# Fitting an antibody to a PIN domain

The surface covered by this antibody Fv combines a hydrophobic pocket, an exposed stretch of loop backbone and helices dotted with charges. It belongs to a PIN domain-containing protein from unclassified Gammaproteobacteria.

Target: MVVLDTISLLLLDSGSKLLGLKARQLIKRAYQRDELSVSAASFLQVSLWEKEERIRYAGDLKQWRLEMLGAGILEHPADGTIFMNSLRSGPISEKLFKDIILATAMKVGATLVTVDDFVLRRKKIKSVNAKT

Starting antibody: VH: QVQLRESGPGLVKPSQTLSLTCTVSGDSDTGLPSFWNWIRQRPGRGLEWIGYILLGRYPSYNPSLRSRIAISLETAKNQLSLRLSSVSAADTAIYYCARSRRDFDLGPLPSLRVFWGQGTLVTVSS VL: DIQMTQSPSSLSASVGDRVTITCRASHNIRYGLNWYQQKPGKAPKLLIYAASNLYSGVPSRFSGSGSRTDFTLTISSLQPEDFAAYYCQQGYSTPWTFGQGTRLEIK

Here is the predicted structure of the unmutated complex.
């Protein structure tokens, strides 16, 4: 099982060259096994970023989500256990989403694909650098 | 570099099924999400989107043609296919395949990249 | 379905002229509009995406503007290679739809 963080999801979906070869190979294998997934919180995070004009998307975000799920990417719900395990004091639009996504990956025993250096340096967390 | 080439019969009889393939070469990223499109252009007319398939699993079709279309992608062969059933003279057109990607504007880096085939003429006539 | 209406359907102009082509969507598509150029016997080429972004390799004399339902393609100073057909296309939601096209001809 592989969980993408929100930035890694967008790098994959846009076909960005910033998504490194090692990460692409891991993602390809996970997808072929029906083990590629995201947290539901990532779709909320993208919607918030778009509302705040931190990113732009020329299409319909609701249709985007349905297309990704229809193509076989799994969505993990964010439930009360995840919320309680991810409690933070920071702004909702930043640290909370990262913590929810991390808690999702840990709950399901998945490897997290991320660009976040803080997460990548933590030995307790199974993670792969999306840029490698 | 990515190259797309359509192939299939130049002539199809009415009521038969039109079958086209699009072969992709030079693409090292076939496992990444892309829209694999069919677009056509009838004589003296503009462009008409037929449909696409995303990752070989999520087809989306133009409602005007949906009952007659099947689009598939065989990723192992990098081969996109179109089947259009029950053709008539109105289906005479140049058929294009095209590949595009979703473009989230994440700042200074990404630009949308779109690749088109050269097109293939299909004539429907007895 | 979102219908796209282009105006004019044909246009005659001289080299050096400033040309505008308009496109109207039947529904709000925010900025989900693309512009294509097509020369005879060739596949379409993307010029502008997301209403105003210049596609890689496209000359800066091409520009796009507009949002929601009303969009404009502008060529600031026509060159001989610009005489072609032009299409708008909404990429906001499927089914993706094209305008009927504008034929730009030499006067």
């Amino acid at each position: 099982m592989v969980v993408l963080d929100t930035i890694s999801l967008l790098l994959l979906d846009s076909g960005s060259k910033l998504l490194g070869l090692k990460a692409r190979q891991l993602i390809k294998r996970a997808y072929q096994r029906d083990e590629l997934s995201v947290s539901a919180a990532s779709f909320l995070q993208v919607s918030l970023w778009e509302k705040e004009e931190r990113i732009r998307y020329a299409g319909d975000l609701k249709q985007w989500r349905l297309e990704m799920l229809g193509a076989g990417i799994l969505e993990h719900p964010a439930d009360g256990t995840i919320f309680m395990n991810s409690l933070r004091s920071g702004p909702i639009s930043e640290k909370l989403f990262k913590d929810i996504i991390l808690a999702t990956a840990m709950k399901v025993g998945a490897t997290l694909v991320t660009v976040d250096d803080f997460v990548l340096r933590r030995k307790k967390i199974k993670s792969v650098n999306a840029k490698t | 570099q990515v190259q797309l080439r359509e192939s299939g019969p130049g002539l199809v009889k009415p009521s038969q099924t039109l079958s086209l393939t699009c072969t992709v070469s030079g693409d090292s990223d076939t496992g990444l999400p892309s829209f694999w499109n069919w677009i056509r252009q009838r004589p003296g007319r503009g462009l008409e989107w037929i449909g696409y398939i995303l990752l070989g699993r999520y087809p989306s079709y133009n409602p005007s043609l949906r009952s007659r279309i099947a689009i598939s992608l065989e990723t192992a062969k990098n081969q996109l296919s179109l089947r259009l059933s029950s053709v008539s003279a109105a289906d005479t057109a140049i058929y294009y395949c095209a590949r595009s990607r979703r473009d989230f504007d994440l700042g200074p880096l990404p630009s949308l990249r779109v690749f088109w085939g050269q097109g293939t003429l299909v004539t429907v006539s007895s | 379905d979102i219908q796209m209406t282009q105006s004019p359907s044909s246009l005659s102009a001289s080299v050096g002229d400033r040309v505008t082509i308009t496109c109207r969507a039947s529904h709000n598509i925010r900025y989900g509009l693309n512009w294509y150029q097509q020369k005879p016997g060739k596949a379409p080429k993307l010029l502008i995406y997301a209403a105003s972004n210049l596609y890689s390799g496209v000359p800066s004399r091409f520009s796009g503007s507009g949002s929601r339902t009303d969009f404009t393609l502008t060529i600031s100073s026509l060159q001989p290679e610009d005489f072609a057909a032009y299409y708008c296309q909404q990429g906001y939601s499927t089914p993706w739809t094209f305008g009927q096209g504008t034929r730009l001809e030499i006067k």

All structures and outcomes here are computed predictions, untested by experiment. Antibody residues are marked HC (heavy chain) or LC (light chain) and numbered sequentially along each chain; unmarked residues are the target's. Each variant is compared with the parent sequence, the best design so far, and only improvements carry forward.

## CDR-H3, CDR-H2 and the surface around Trp64

Is predicted binding enhanced by HC Arg102His in CDR-H3?

Result: Yes, enhanced, and the substitution is kept. Salt bridges to Asp13 and Glu67 become hydrogen bonds, while packing against Tyr57 and Trp64 persists. The compact ring may fit better between these acids and aromatics.

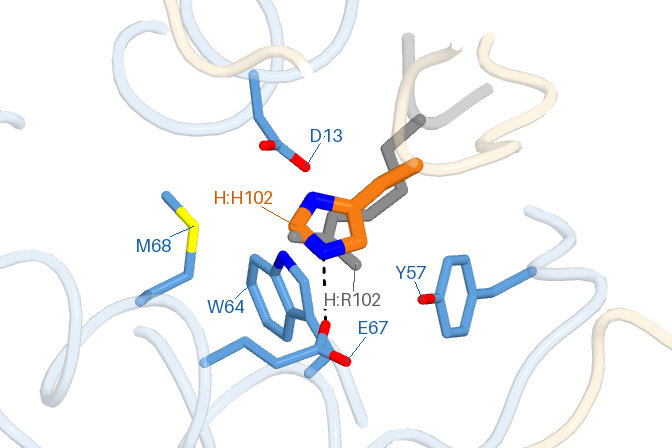
HC Arg102His, old side chain gray and new orange, with target residues including Asp13, Trp64 and Glu67 in blue. Throughout, dashed lines are the polar contacts of just the one model drawn; the description keeps to bonds found in a majority of the models.

Is complex formation favoured or disfavoured by HC Tyr52Ser in CDR-H2?

Result: Neither, by prediction. Serine gives up tyrosine's hydrogen bond to Glu67, suggesting that this bond is dispensable.

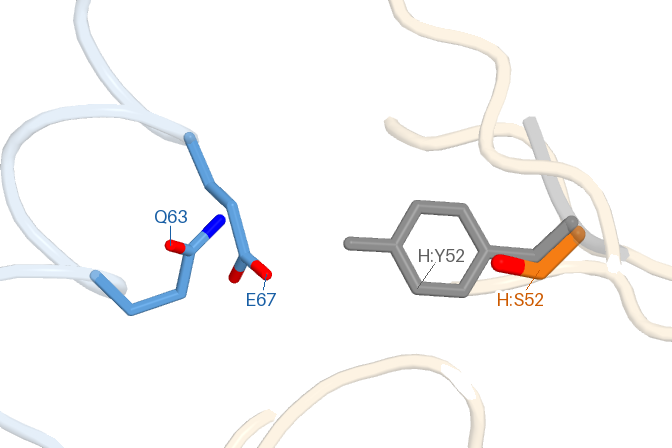
HC Tyr52Ser beside Gln63 and Glu67.

How do HC His102Asp, HC Leu106His and LC Arg30Tyr together affect affinity?

Result: Predicted affinity falls sharply. No reliable pose emerges, so only the old contacts offer clues. Aspartate could repel Asp13 and Glu67, histidine replaces a leucine lying against Leu10 and Ile55, and tyrosine cannot preserve CDR-L1's salt bridge to Glu50.

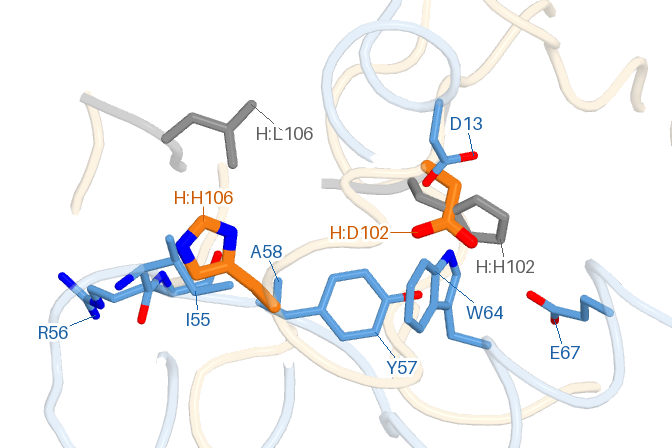
HC His102Asp and HC Leu106His, overlaid on the parent's pose near Asp13, Ile55 and Glu67.

True or false: a variant with HC Tyr52Phe, HC Leu54Val, HC Asp105Ser and LC Ser93Asp binds about as well as the parent sequence?

Result: False; it is predicted to bind far worse, and its placement is uncertain. In the parent, HC Tyr52 bonds to Glu67, HC Leu54 rests on Glu67 and Ala71, HC Asp105 pairs backbones with Arg56, and LC Ser93 grazes Gln63. No single culprit can be identified.

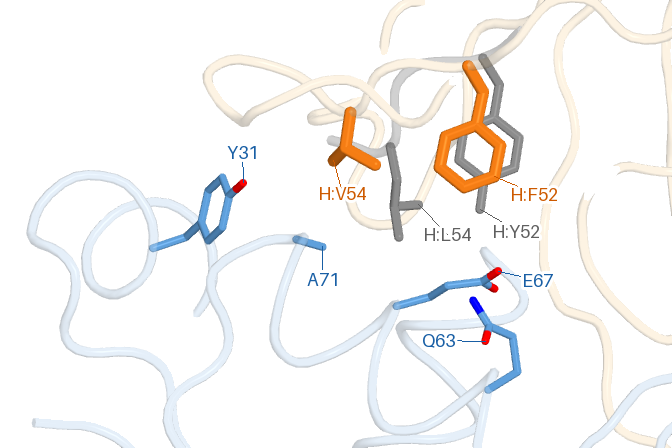
HC Leu54Val and HC Tyr52Phe near Glu67 and Ala71.

## The pocket and its neighbouring loop

Is combining HC Phe104Trp, HC Leu109Phe and LC Ser52Asp a gain, a loss or neutral?

Result: A predicted gain, and all three are kept. Tryptophan retains phenylalanine's contacts in the pocket of Leu10, Val46, Ile55, Tyr57, Leu61 and Trp64, reaches Ser14 and hydrogen-bonds to Asp13. Its larger ring and NH donor plausibly explain the gain, since the other two positions make no stable contact here, but it is not tested alone.

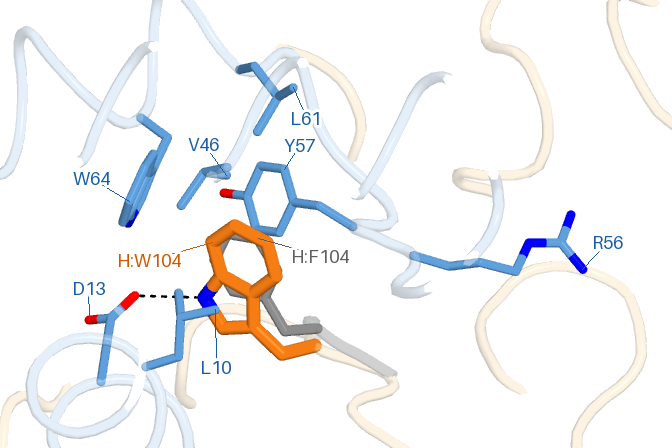
HC Phe104Trp among Leu10, Asp13, Val46, Tyr57, Leu61 and Trp64.

Is the CDR-H3 variant HC Asp103Val predicted to be the better binder?

Result: No, predicted worse. Both residues touch Ala58 and pair with its backbone, so local contacts do not explain the drop. Elsewhere, hydrogen bonds to Tyr31 and Gln63 disappear.

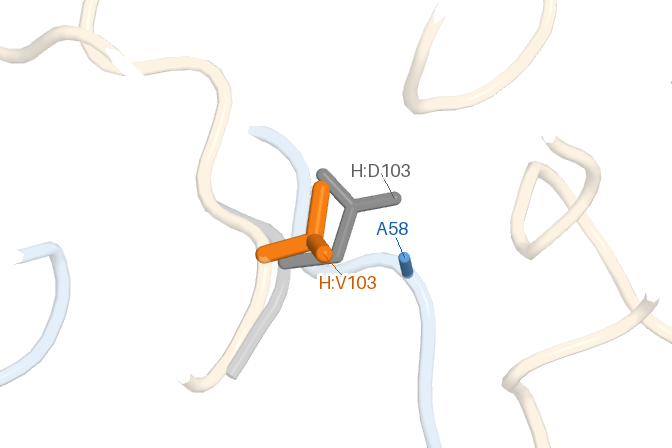
HC Asp103Val beside Ala58.

## CDR-H2 and the helix ends

Is predicted binding enhanced by HC Leu55Gly, HC Tyr58His, HC Asp103Val and HC Pro108Gly?

Result: Yes, enhanced, and all four enter the parent sequence. HC Gly55 trades packing on Tyr31 and Ala71 for a backbone hydrogen bond to Tyr31. HC His58 keeps Gly70 but releases Glu67 and Ala71, HC Val103 still holds Ala58, and HC position 108 has no lasting contact either way. The glycines may let the loops settle differently, though credit cannot be divided. The valine comes along despite faring worse alone.

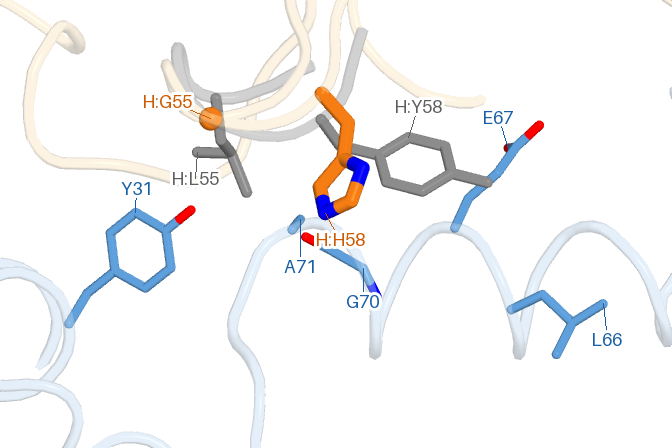
HC Tyr58His and HC Leu55Gly near Tyr31, Gly70 and Ala71.

Do HC His58Tyr, HC Pro110Gly and LC Asp52Glu favour or disfavour complex formation?

Result: Neither; modelled binding is about the same. Tyrosine regains Glu67, and a backbone hydrogen bond to Ser16 passes from HC position 110 to HC Phe109. Glutamate preserves the salt bridge that LC Asp52 now makes with Arg56.

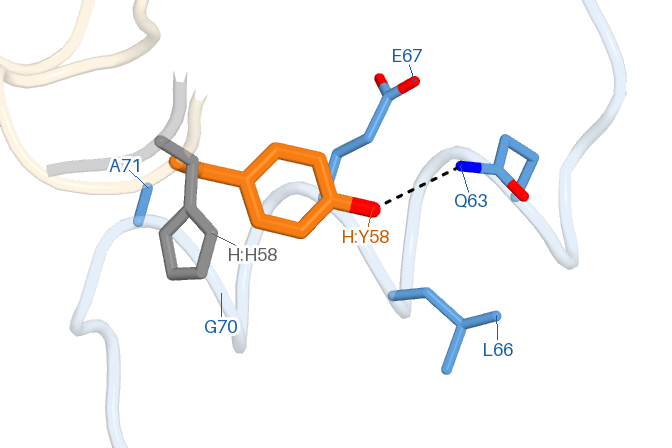
HC His58Tyr beside Glu67 and Gly70.

## CDR-H1, CDR-H3 and the light chain

What do HC Ser28Gly, HC Asp29Lys, HC Leu106Thr and LC Tyr92Ile do to affinity?

Result: Predicted affinity drops steeply. The charge reversal in CDR-H1 removes a salt bridge to Arg24 and puts lysine near Lys28. Threonine, smaller and more polar, loses leucine's packing on Leu10 and Ile55. Either could be costly. Meanwhile, glycine loses a faint touch on Lys28, and LC position 92 moves from Gly59 to Ala58.

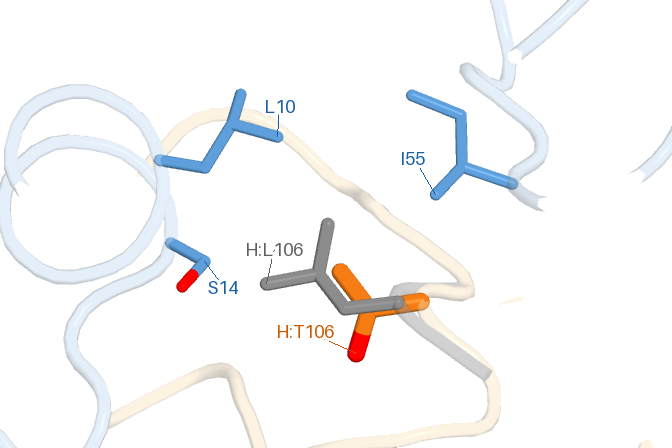
HC Leu106Thr with Leu10, Ser14 and Ile55.

True or false: HC Asp29Tyr, HC Gly31Lys, HC Val103Ala and LC Tyr31Phe leave binding about equal?

Result: False; predicted binding is worse. The Arg24 salt bridge goes again, and alanine keeps the backbone bond to Ala58 without the packing. New contacts, from lysine to Lys28 and Gln32 and from phenylalanine to Tyr57 and Ala58, apparently do not compensate.

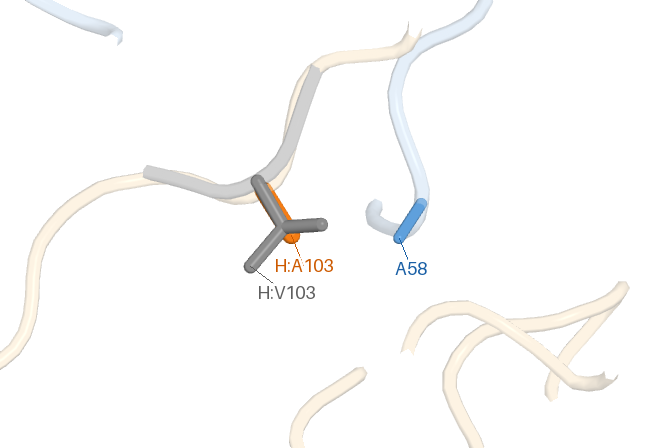
HC Val103Ala beside Ala58.

## The edges at Gly70 and Arg56

Is HC His58Tyr alone a gain, a loss or neutral?

Result: Neutral, as computed. Tyrosine adds Glu67 to the existing Gly70 contact, but either ring seems adequate.

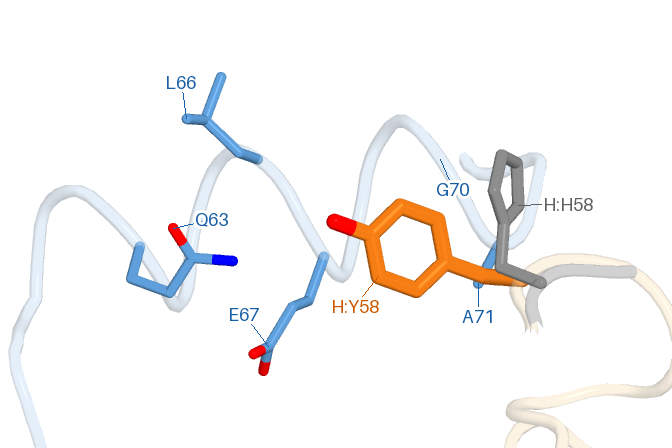
HC His58Tyr with Glu67, Gly70 and Ala71.

Is the CDR-L1 variant LC Tyr31Asp predicted to be the better binder?

Result: No, predicted comparable. Aspartate stays against Arg56 and adds a salt bridge, but HC Asp105 loses its own bridge to that arginine, so the two changes may cancel.

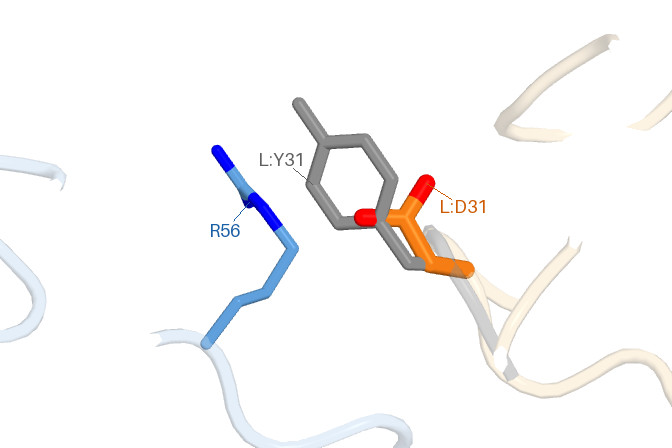
LC Tyr31Asp beside Arg56.

## The heavy chain around Leu12 and Tyr31

Is predicted binding enhanced by HC Asp29Glu, HC Arg57Met and HC Arg101Tyr?

Result: No, greatly diminished. Glutamate retains the Arg24 bridge, but methionine loses CDR-H2's salt bridge to Asp34 and its hold on Tyr31. In CDR-H3, tyrosine loses arginine's hydrogen bond to the Leu12 backbone and touches only Ser14. The antibody shifts and HC His102 lets go of Asp13, suggesting that one or both arginines help position it.

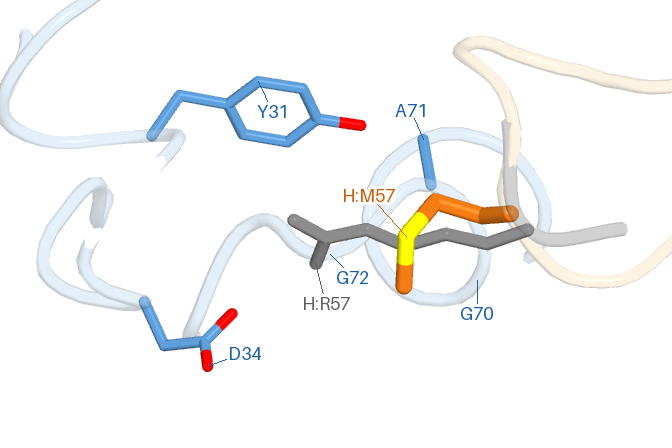
HC Arg57Met near Tyr31, Asp34 and Ala71.

Is complex formation favoured or disfavoured by HC Leu54Pro, HC His58Arg, HC Arg101Met and HC Phe109Pro?

Result: Disfavoured in the prediction. In order, the substitutions give up packing on Glu67, packing on Gly70, the hydrogen bond to Leu12 and packing on Leu18. Salt bridges to Arg56 also vanish, so the cost may be widely spread.

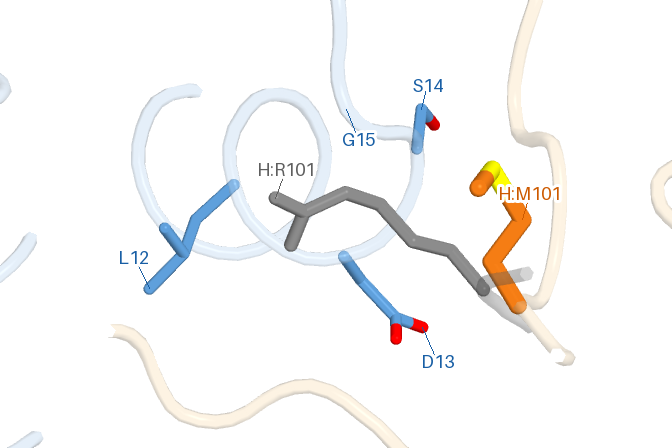
HC Arg101Met with Leu12, Asp13, Ser14 and Gly15.

How does affinity respond to HC Gly31Pro, HC Leu32Arg and HC Leu112Ile?

Result: Predicted affinity decreases. Proline settles on Lys28 and Tyr31, arginine meets Leu12 where leucine met Lys28, and HC position 112 still only brushes Ser14. HC Pro33 and HC Arg57 both lose Tyr31, perhaps because the remodelled CDR-H1 displaces them.

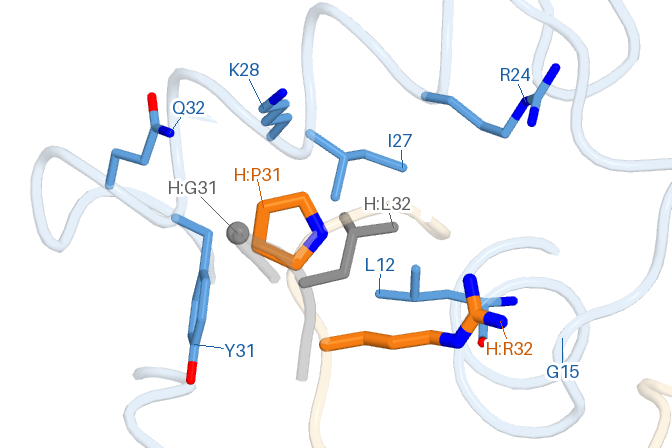
HC Leu32Arg and HC Gly31Pro near Leu12, Lys28 and Tyr31.

True or false: the HC Arg57Lys variant and the parent sequence bind about equally?

Result: True, by prediction. Lysine loses Tyr31 and Gly72 but keeps Ala71 and the Asp34 salt bridge, hinting that charge matters most here.

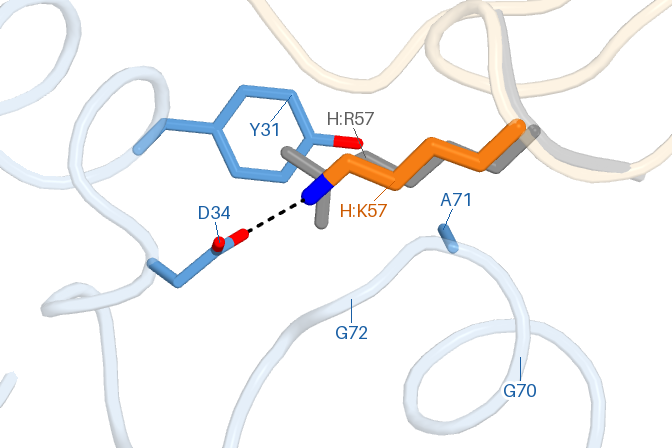
HC Arg57Lys near Tyr31, Asp34 and Ala71.

## The whole interface

The best design carries HC Leu55Gly, Tyr58His, Arg102His, Asp103Val, Phe104Trp, Pro108Gly and Leu109Phe on the heavy chain, plus LC Ser52Asp. It is predicted to bind far better than the start, with a confidently modelled interface.

Final antibody: VH: QVQLRESGPGLVKPSQTLSLTCTVSGDSDTGLPSFWNWIRQRPGRGLEWIGYILGGRHPSYNPSLRSRIAISLETAKNQLSLRLSSVSAADTAIYYCARSRHVWDLGGFPSLRVFWGQGTLVTVSS VL: DIQMTQSPSSLSASVGDRVTITCRASHNIRYGLNWYQQKPGKAPKLLIYAADNLYSGVPSRFSGSGSRTDFTLTISSLQPEDFAAYYCQQGYSTPWTFGQGTRLEIK

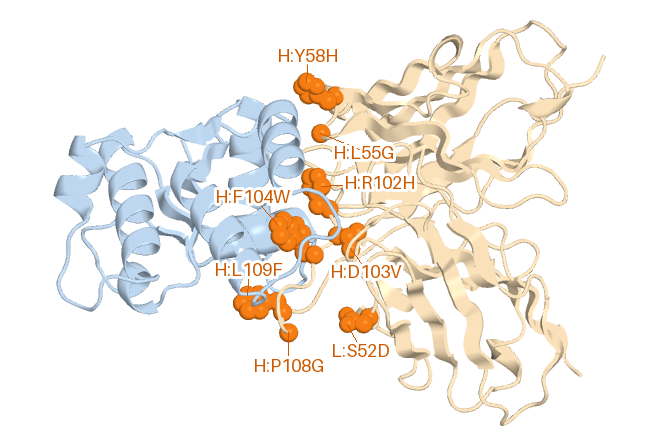
The final complex, target pale blue and antibody pale orange, with substituted side chains as orange spheres.

The predictions favour an interface centred on CDR-H3: histidine at HC 102 between Asp13 and Glu67, a large aromatic at HC 104 in the pocket, and a hydrophobic side chain at HC 106, with the backbones of HC 103 and HC 105 bonded to the target's loop. Only the histidine's benefit is shown in isolation.

Around that core, they favour an acid at HC 29 facing Arg24, a positive charge at HC 57 facing Asp34, and arginine at HC 101 reaching the Leu12 backbone, although these lessons rest mostly on combined substitutions. HC 52, HC 58 and LC 31 each tolerate a change. The combinations to avoid are those that put like charges at HC 29 or HC 102, make HC 106 polar, or strip out the charged anchors.